# Interface edits in a minibinder for an aminoglycoside phosphotransferase

The target is a portion of a bacterial aminoglycoside phosphotransferase, an enzyme that inactivates aminoglycoside antibiotics. The site spans several strands, their neighbouring loops and one face of a helix, with both charged and nonpolar side chains exposed.

Target sequence: MNLGEPMAKGNTAEIYLYDNKIVKLFKEYLPGTESMNEAKKQKYAYSCGLPVPNVFEVTKIHDRQAIIMEYVKGVS

Starting 70-residue minibinder: MKIYRLKDGTIIVIEDFDPTKAGASAPVTIFDPAGREHEHRLVAVRDPDGNTFLIVHGHTDNDRFEPVND

Co-folded model of the target and the binder:
Amino acid sequence: MNLGEPMAKGNTAEIYLYDNKIVKLFKEYLPGTESMNEAKKQKYAYSCGLPVPNVFEVTKIHDRQAIIMEYVKGVS
Amino acid sequence: MKIYRLKDGTIIVIEDFDPTKAGASAPVTIFDPAGREHEHRLVAVRDPDGNTFLIVHGHTDNDRFEPVND
Repeated sequence: MNLGEPMAKGNTAEIYLYDNKIVKLFKEYLPGTESMNEAKKQKYAYSCGLPVPNVFEVTKIHDRQAIIMEYVKGVS
Repeated sequence: MKIYRLKDGTIIVIEDFDPTKAGASAPVTIFDPAGREHEHRLVAVRDPDGNTFLIVHGHTDNDRFEPVND
């Protein structure tokens, strides 16, 4: 899977637009449970009605932890 | 600061921030119906069309997403 260039970079993760979805790709040095814990937090926030994307999948891409989520176009 | 009360007793506290500013973030605290405190950050990410969407990112206060210019 080739994600191309990220749209945004942070200290612990990078954000990609791929196949009309958002991919949050975590840095290699993070604990192996990082993506699962982060996804749980976002799923909970989504269920509470916060304007954040729905999480579709927690997976690994080239051995890096990743969250695949809805691409909510345009507004906050 | 905005405070939202859900009908199940959940309370959401969101600090004001400008989501159109690249790298913007703000703390969010969610108090569940049992009274437990869940801390998150809402972080703004700029999409390729120049609009902004929010994600939850639970790391330190200084971990923000800067747009990639090239």

All structures and outcomes here come from computation, with no laboratory measurement behind them. Each mutant is built on and compared with the baseline, the best design so far. Edits always refer to the binder, and target residues are marked as such.

## 1. T52M+H57W

On the binder's fifth strand, T52 grazes target G74 and V75, while H57 hydrogen-bonds to target T12, K24 and E38. The mutant is a far poorer predicted binder, with no reliable placement on the target. Tryptophan may be too bulky for this polar cluster, although methionine could share the blame.

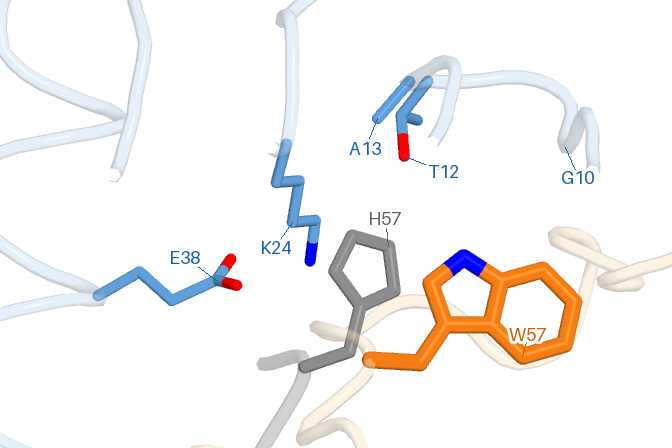
H57W beside target T12, K24 and E38, with the old side chain gray, the new one orange and target residues blue. Throughout, dashed lines are the polar contacts of just the one model drawn; the description keeps to bonds found in a majority of the models.

## 2. H38W+R64L

H38, on the fourth strand, rests against target Y44, and loop residue R64 lightly touches target K9, G10 and N11. The modelled interface deteriorates sharply, leaving no trustworthy pose. The larger ring might crowd the tyrosine, or leucine might suit the polar loop poorly.

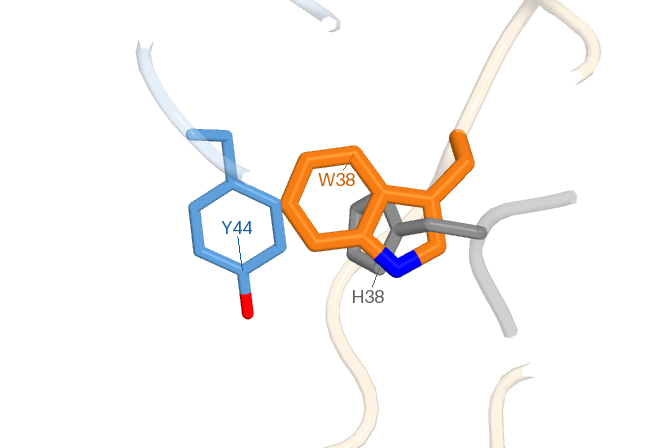
H38W, overlaid on the baseline pose, beside target Y44.

## 3. G58D+D61R

Both positions lie in the loop after the fifth strand. The G58 backbone hydrogen-bonds to target E38, and D61 has no consistent contact. This mutant is predicted to bind more tightly and becomes the baseline.

D58 keeps the backbone bond and forms a salt bridge with target K41, despite lying near the like charges of target E34 and E38. R61 packs against target T12 and pairs with target E34. Matching charges along the target helix probably helps, though neither edit is tested alone.

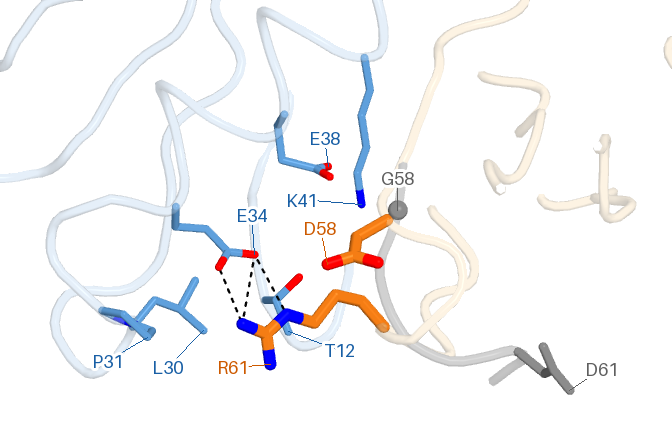
G58D and D61R with target T12, E34, E38 and K41.

## 4. H57D+E66V

H57 sits in the polar cluster around target K24, and loop residue E66 pairs backbone to backbone with target K9. Predicted binding is essentially unchanged, so the baseline stays.

V66 preserves the backbone pairing, which needs no particular side chain. D57 forms a salt bridge with target K24 but approaches target E38, and the backbone bonds from V56 to target K24 and D58 to target E38 disappear. Gains and losses may cancel.

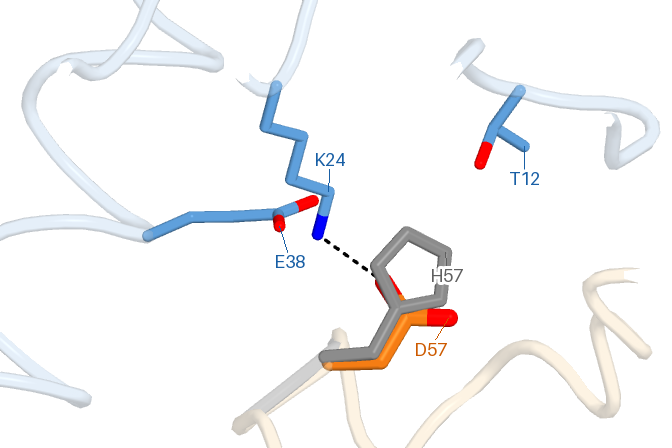
H57D among target T12, K24 and E38.

## 5. I30L+N51Y+V68T

I30, on the third strand, contacts target Y44 and C48, and N51, on the fifth, meets target G74. Near the binder's end, V68 lies along target P6 through K9 and shares a backbone bond with target M7. The mutant is predicted to bind much more weakly, and its position is unresolved. Reshaping one nonpolar contact, making another polar and adding a bulky ring are all plausible costs.

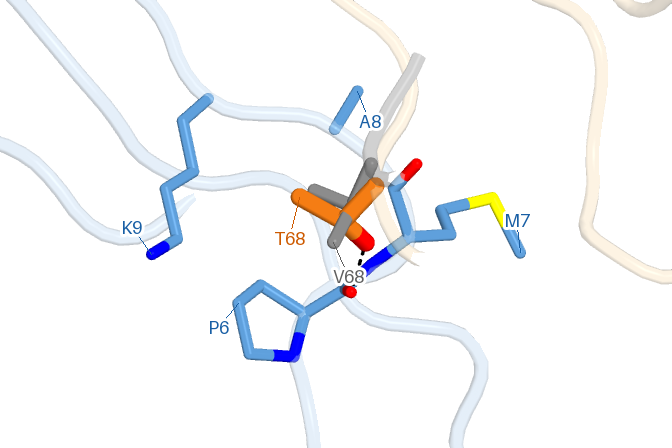
V68T alongside target P6, M7, A8 and K9.

## 6. N51H+R61I

N51 lies against target G74, while R61 touches target T12 and pairs with target E34. The result is a poorer predicted binder. H51 reaches target G74 and V75, but I61 makes no lasting contact, and D47 loses its hydrogen bond to the target G74 backbone. Removal of the salt bridge is a likely contributor.

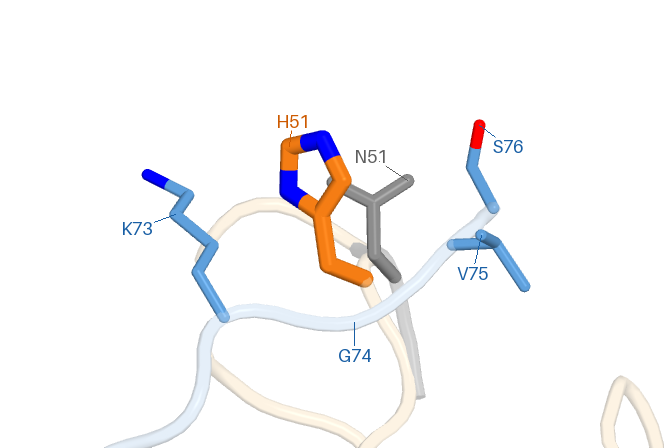
N51H near target K73, G74, V75 and S76.

## 7. I12N+E66R

I12, on the second strand, skims target C48 and L50, and E66 makes its backbone bond to target K9. Predicted binding falls steeply, and no credible complex emerges. Asparagine may disturb nonpolar packing, or arginine may repel the target lysine.

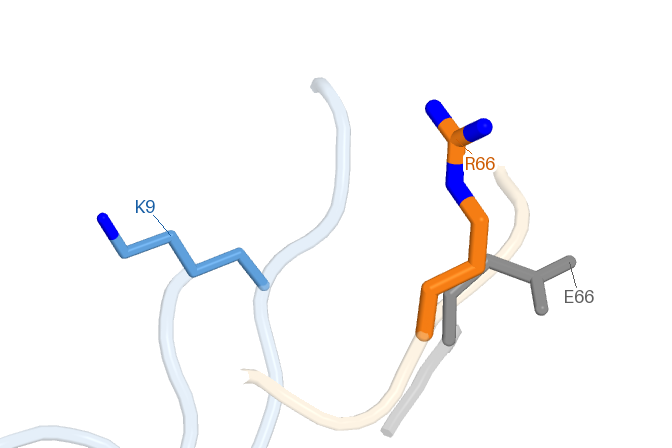
E66R next to target K9.

## 8. L54I+D63S

L54, on the fifth strand, only brushes target P51 through P53. Loop residue D63 nestles against target G10 through T12, hydrogen-bonding to the backbone of N11 and T12 and to the T12 side chain. This is a much poorer predicted binder, without a dependable pose. Serine probably cannot reproduce the carboxylate's network, though L54I may also matter.

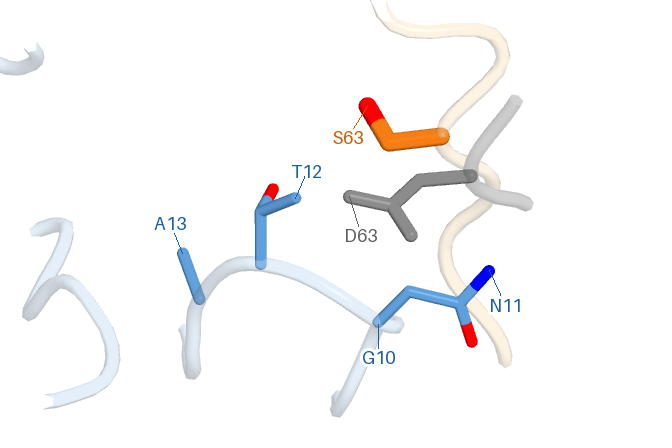
D63S at the target segment G10, N11, T12 and A13.

## 9. N51H+D63Q

N51 contacts target G74, and D63 holds the target loop from G10 to T12. The modelled interface deteriorates severely. H51 still meets target G74, but of the aspartate's hydrogen bonds, Q63 retains only the one to the target T12 backbone. Mutant 6 also carries N51H and suffers less, suggesting that the longer, neutral glutamine fits this loop poorly.

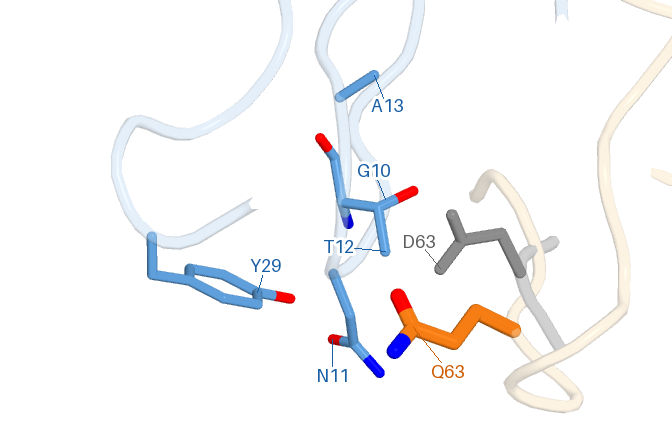
D63Q with target G10, N11, T12 and A13.

## 10. H40M+T60E+E66V

H40, on the fourth strand, leans on target K41, loop residue T60 has no regular contact, and E66 bonds through its backbone to target K9. The modelled interface improves, and all three edits are carried forward.

M40 still packs against target K41, E60 now reaches target T12, and V66 keeps the backbone pairing. The binder's E39 also gains a backbone hydrogen bond to target K41. Flexible methionine may suit the lysine's hydrocarbon stem, but the credit cannot be divided.

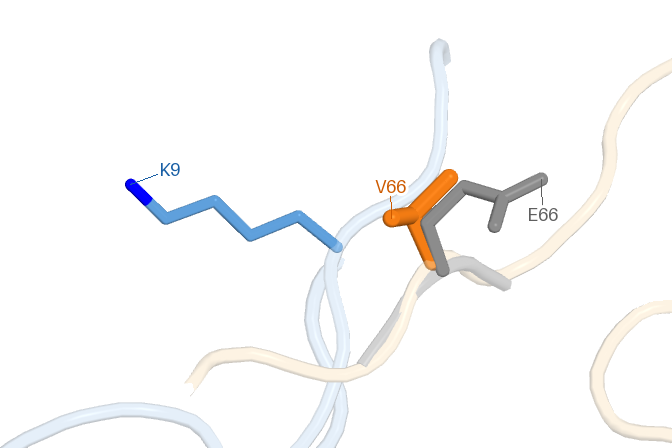
E66V beside target K9.

## 11. L6I+R46Y+E60W

L6, on the first strand, packs against target C48. R46, on the fourth, grazes target M7, and E60 touches target T12. The mutant is predicted to bind more weakly. I6 scarcely reaches its partner, Y46 finds no stable contact, and W60 lies against target L30 and E34. Elsewhere, P48 loses target L17 and V45 loses target I15, so the new tryptophan packing apparently fails to offset the losses.

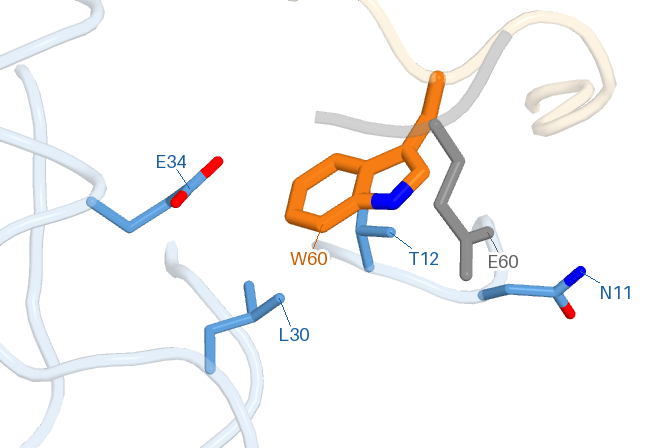
E60W with target N11, T12, L30 and E34.

## 12. R46H+F53E+L54Y

R46 and L54 make only glancing contacts, whereas F53, on the fifth strand, covers target M7 and I22. Predicted binding weakens. H46 and Y54 remain marginal, and E53 keeps target I22 but loses M7. Placing a charge on this nonpolar patch is the most evident liability.

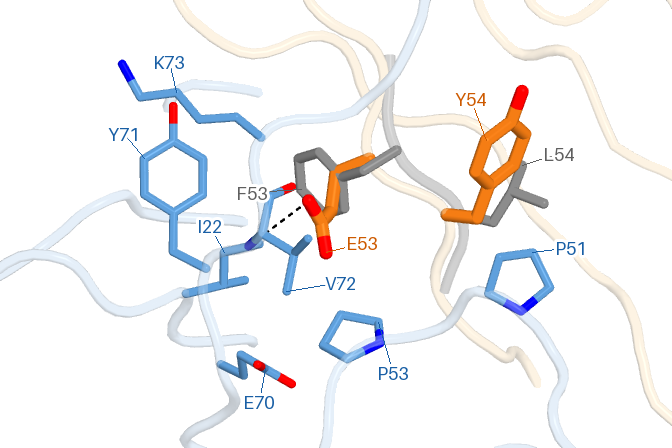
F53E and L54Y near target I22, P51, P53 and Y71.

## 13. P48E+L54P+I55A

Loop residue P48 sits against target M7 and L17. On the fifth strand, L54 skims target P51 through P53, and I55 packs against target P53. The mutant is a far poorer predicted binder. E48 and A55 retain only faint contact with target M7 and P53, respectively. Beyond this lost packing, P54 may distort the strand, since proline lacks a backbone NH.

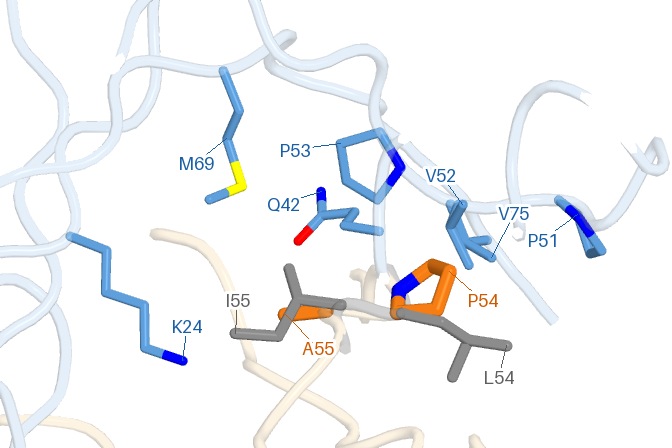
I55A and L54P near target P51, V52 and P53.

## 14. H57F+D58I

H57 hydrogen-bonds to target T12 and K24, while D58 has a backbone bond to target E38 and a salt bridge with target K41. The modelled interface deteriorates greatly. F57 hardly touches target K24 and E38, and I58 merely packs against target E38 and K41. These nonpolar side chains probably cover charged groups without compensating for them.

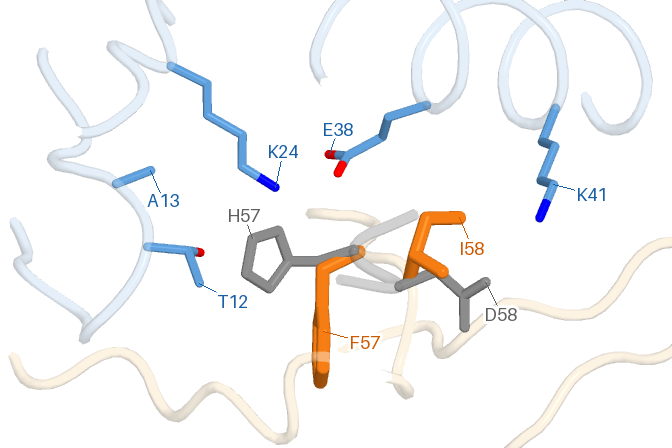
D58I and H57F with target T12, K24, E38 and K41.

## 15. D32F+F53L

D32, on the third strand, just reaches target Y44, and F53 contacts target M7 and I22. This mutant is predicted to bind far more weakly. F32 packs against target Y44, and L53 keeps both partners while adding target Y71. However, H38 loses target Y44 and I30 loses target C48, so the new ring may displace existing contacts along the helix.

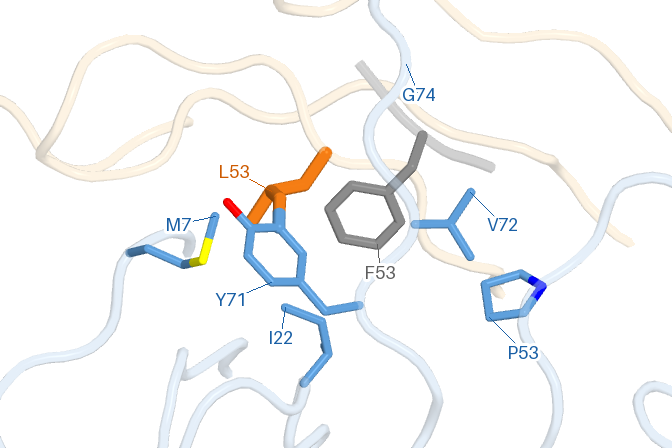
F53L among target M7, I22 and Y71.

## 16. M40S+P67F

M40 lies against target K41, and loop residue P67 brushes target M7 and A8. The outcome is a much poorer predicted binder whose placement is uncertain. Serine offers little packing surface, and replacing proline may loosen the binder's tail, but neither explanation can be confirmed.

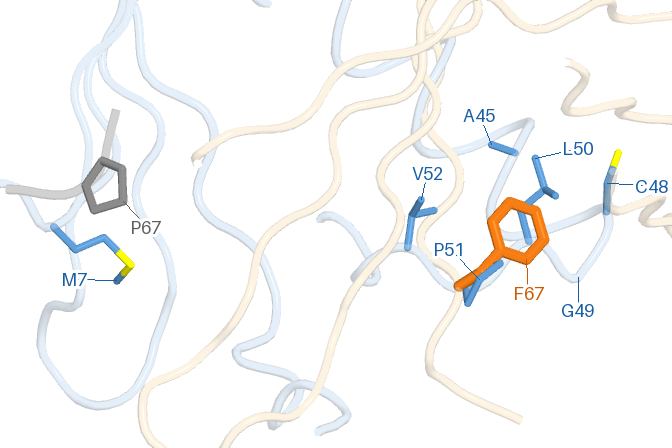
P67F, overlaid on the baseline pose, with target M7, A45, C48 and L50.

## 17. F53L+D58Y+F65L

F53 covers target M7 and I22, and D58 engages target E38 and K41. Loop residue F65 spans target G10, A13 and I15. The modelled interface deteriorates. L53 now touches only target Y71, L65 only target I15, and Y58 keeps the backbone bond without the salt bridge. The leucines seem to cover these shallow patches less fully than the rings.

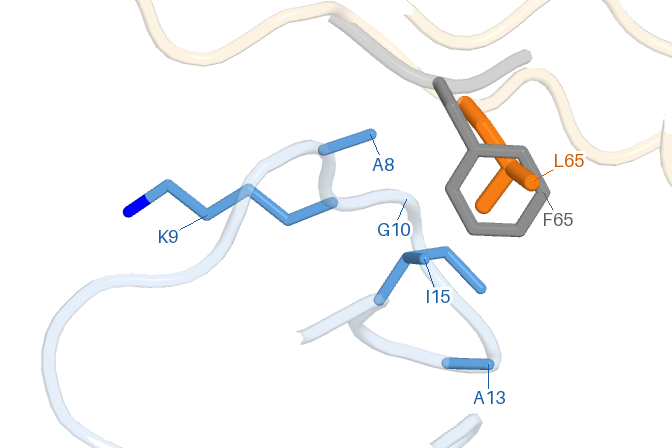
F65L near target G10, A13 and I15.

## 18. I30Y+V68W

I30 bridges target Y44 and C48, and V68 runs along target P6 through K9. Predicted binding is much weaker. Y30 loses target C48, and H38 separates from target Y44. W68 keeps the backbone bond and adds a hydrogen bond to target E5, but no longer packs against target M7 or A8. Both rings may be too large for these positions.

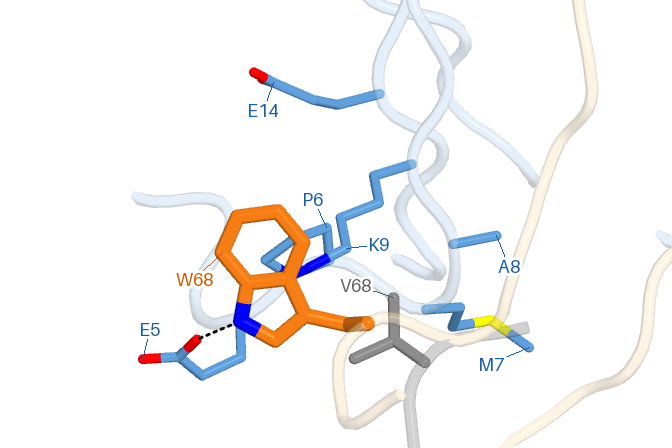
V68W beside target E5, P6, M7, A8 and K9.

## 19. N51A+H57D

N51 now lies against target G74 through S76, and H57 hydrogen-bonds to target T12 and K24. The mutant is a better predicted binder and becomes the baseline.

A51 packs against target G74 and V75. D57 forms a salt bridge with target K24, though it sits near target E38, and D58 loses its bonds to target E38 and K41. H57D brings no net gain in mutant 4, so the small alanine may be what helps, but the surrounding sequence also differs.

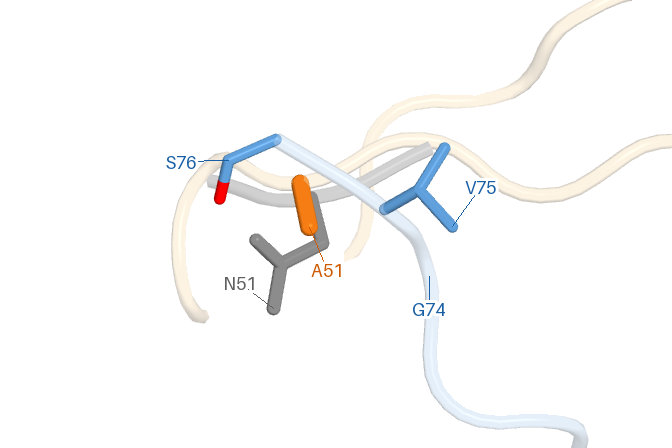
N51A against target G74, V75 and S76.

## The resulting design

Mutant 19 is the best overall, carrying H40M+N51A+H57D+G58D+T60E+D61R+E66V. It is a far better predicted binder than the starting design, and its interface is modelled with confidence.

Final sequence: MKIYRLKDGTIIVIEDFDPTKAGASAPVTIFDPAGREHEMRLVAVRDPDGATFLIVDDHERNDRFVPVND

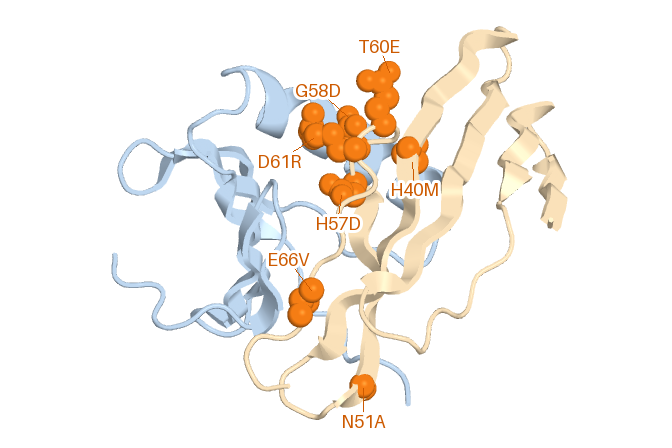
The whole final complex, with the target pale blue, the binder pale orange and side chains that differ from the start as orange spheres.

## What this target wants from a binder

Because every mutant combines edits, preferences at single positions are inferences. The predictions favor well-fitted nonpolar contacts: F53 on target M7 and I22, F65 on target A13 and I15, P48 on target M7 and L17, and I55 on target P53. Along the target helix, they favor L6 and I30 at C48, I30 and H38 at Y44, and M40 at K41. A small residue at binder position 51 appears to suit target G74 and V75.

Among polar contacts, the predictions favor D63 against the target N11 and T12 loop, and R61 opposite target E34. Target K24 accepts histidine or aspartate at binder position 57. Aspartate is also retained at binder position 58, although its salt bridge does not persist. Backbone bonds join V56 to target K24 and Q42, T52 to target V75, V66 to target K9, and V68 to target M7.

Changes to avoid, judging by the predictions, include large rings at binder positions 30, 38, 51, 57 and 68, and hydrophobic replacements at 58 and 61. The same applies to replacing D63, or to shrinking or adding charge to the side chains that cover the target's nonpolar patches.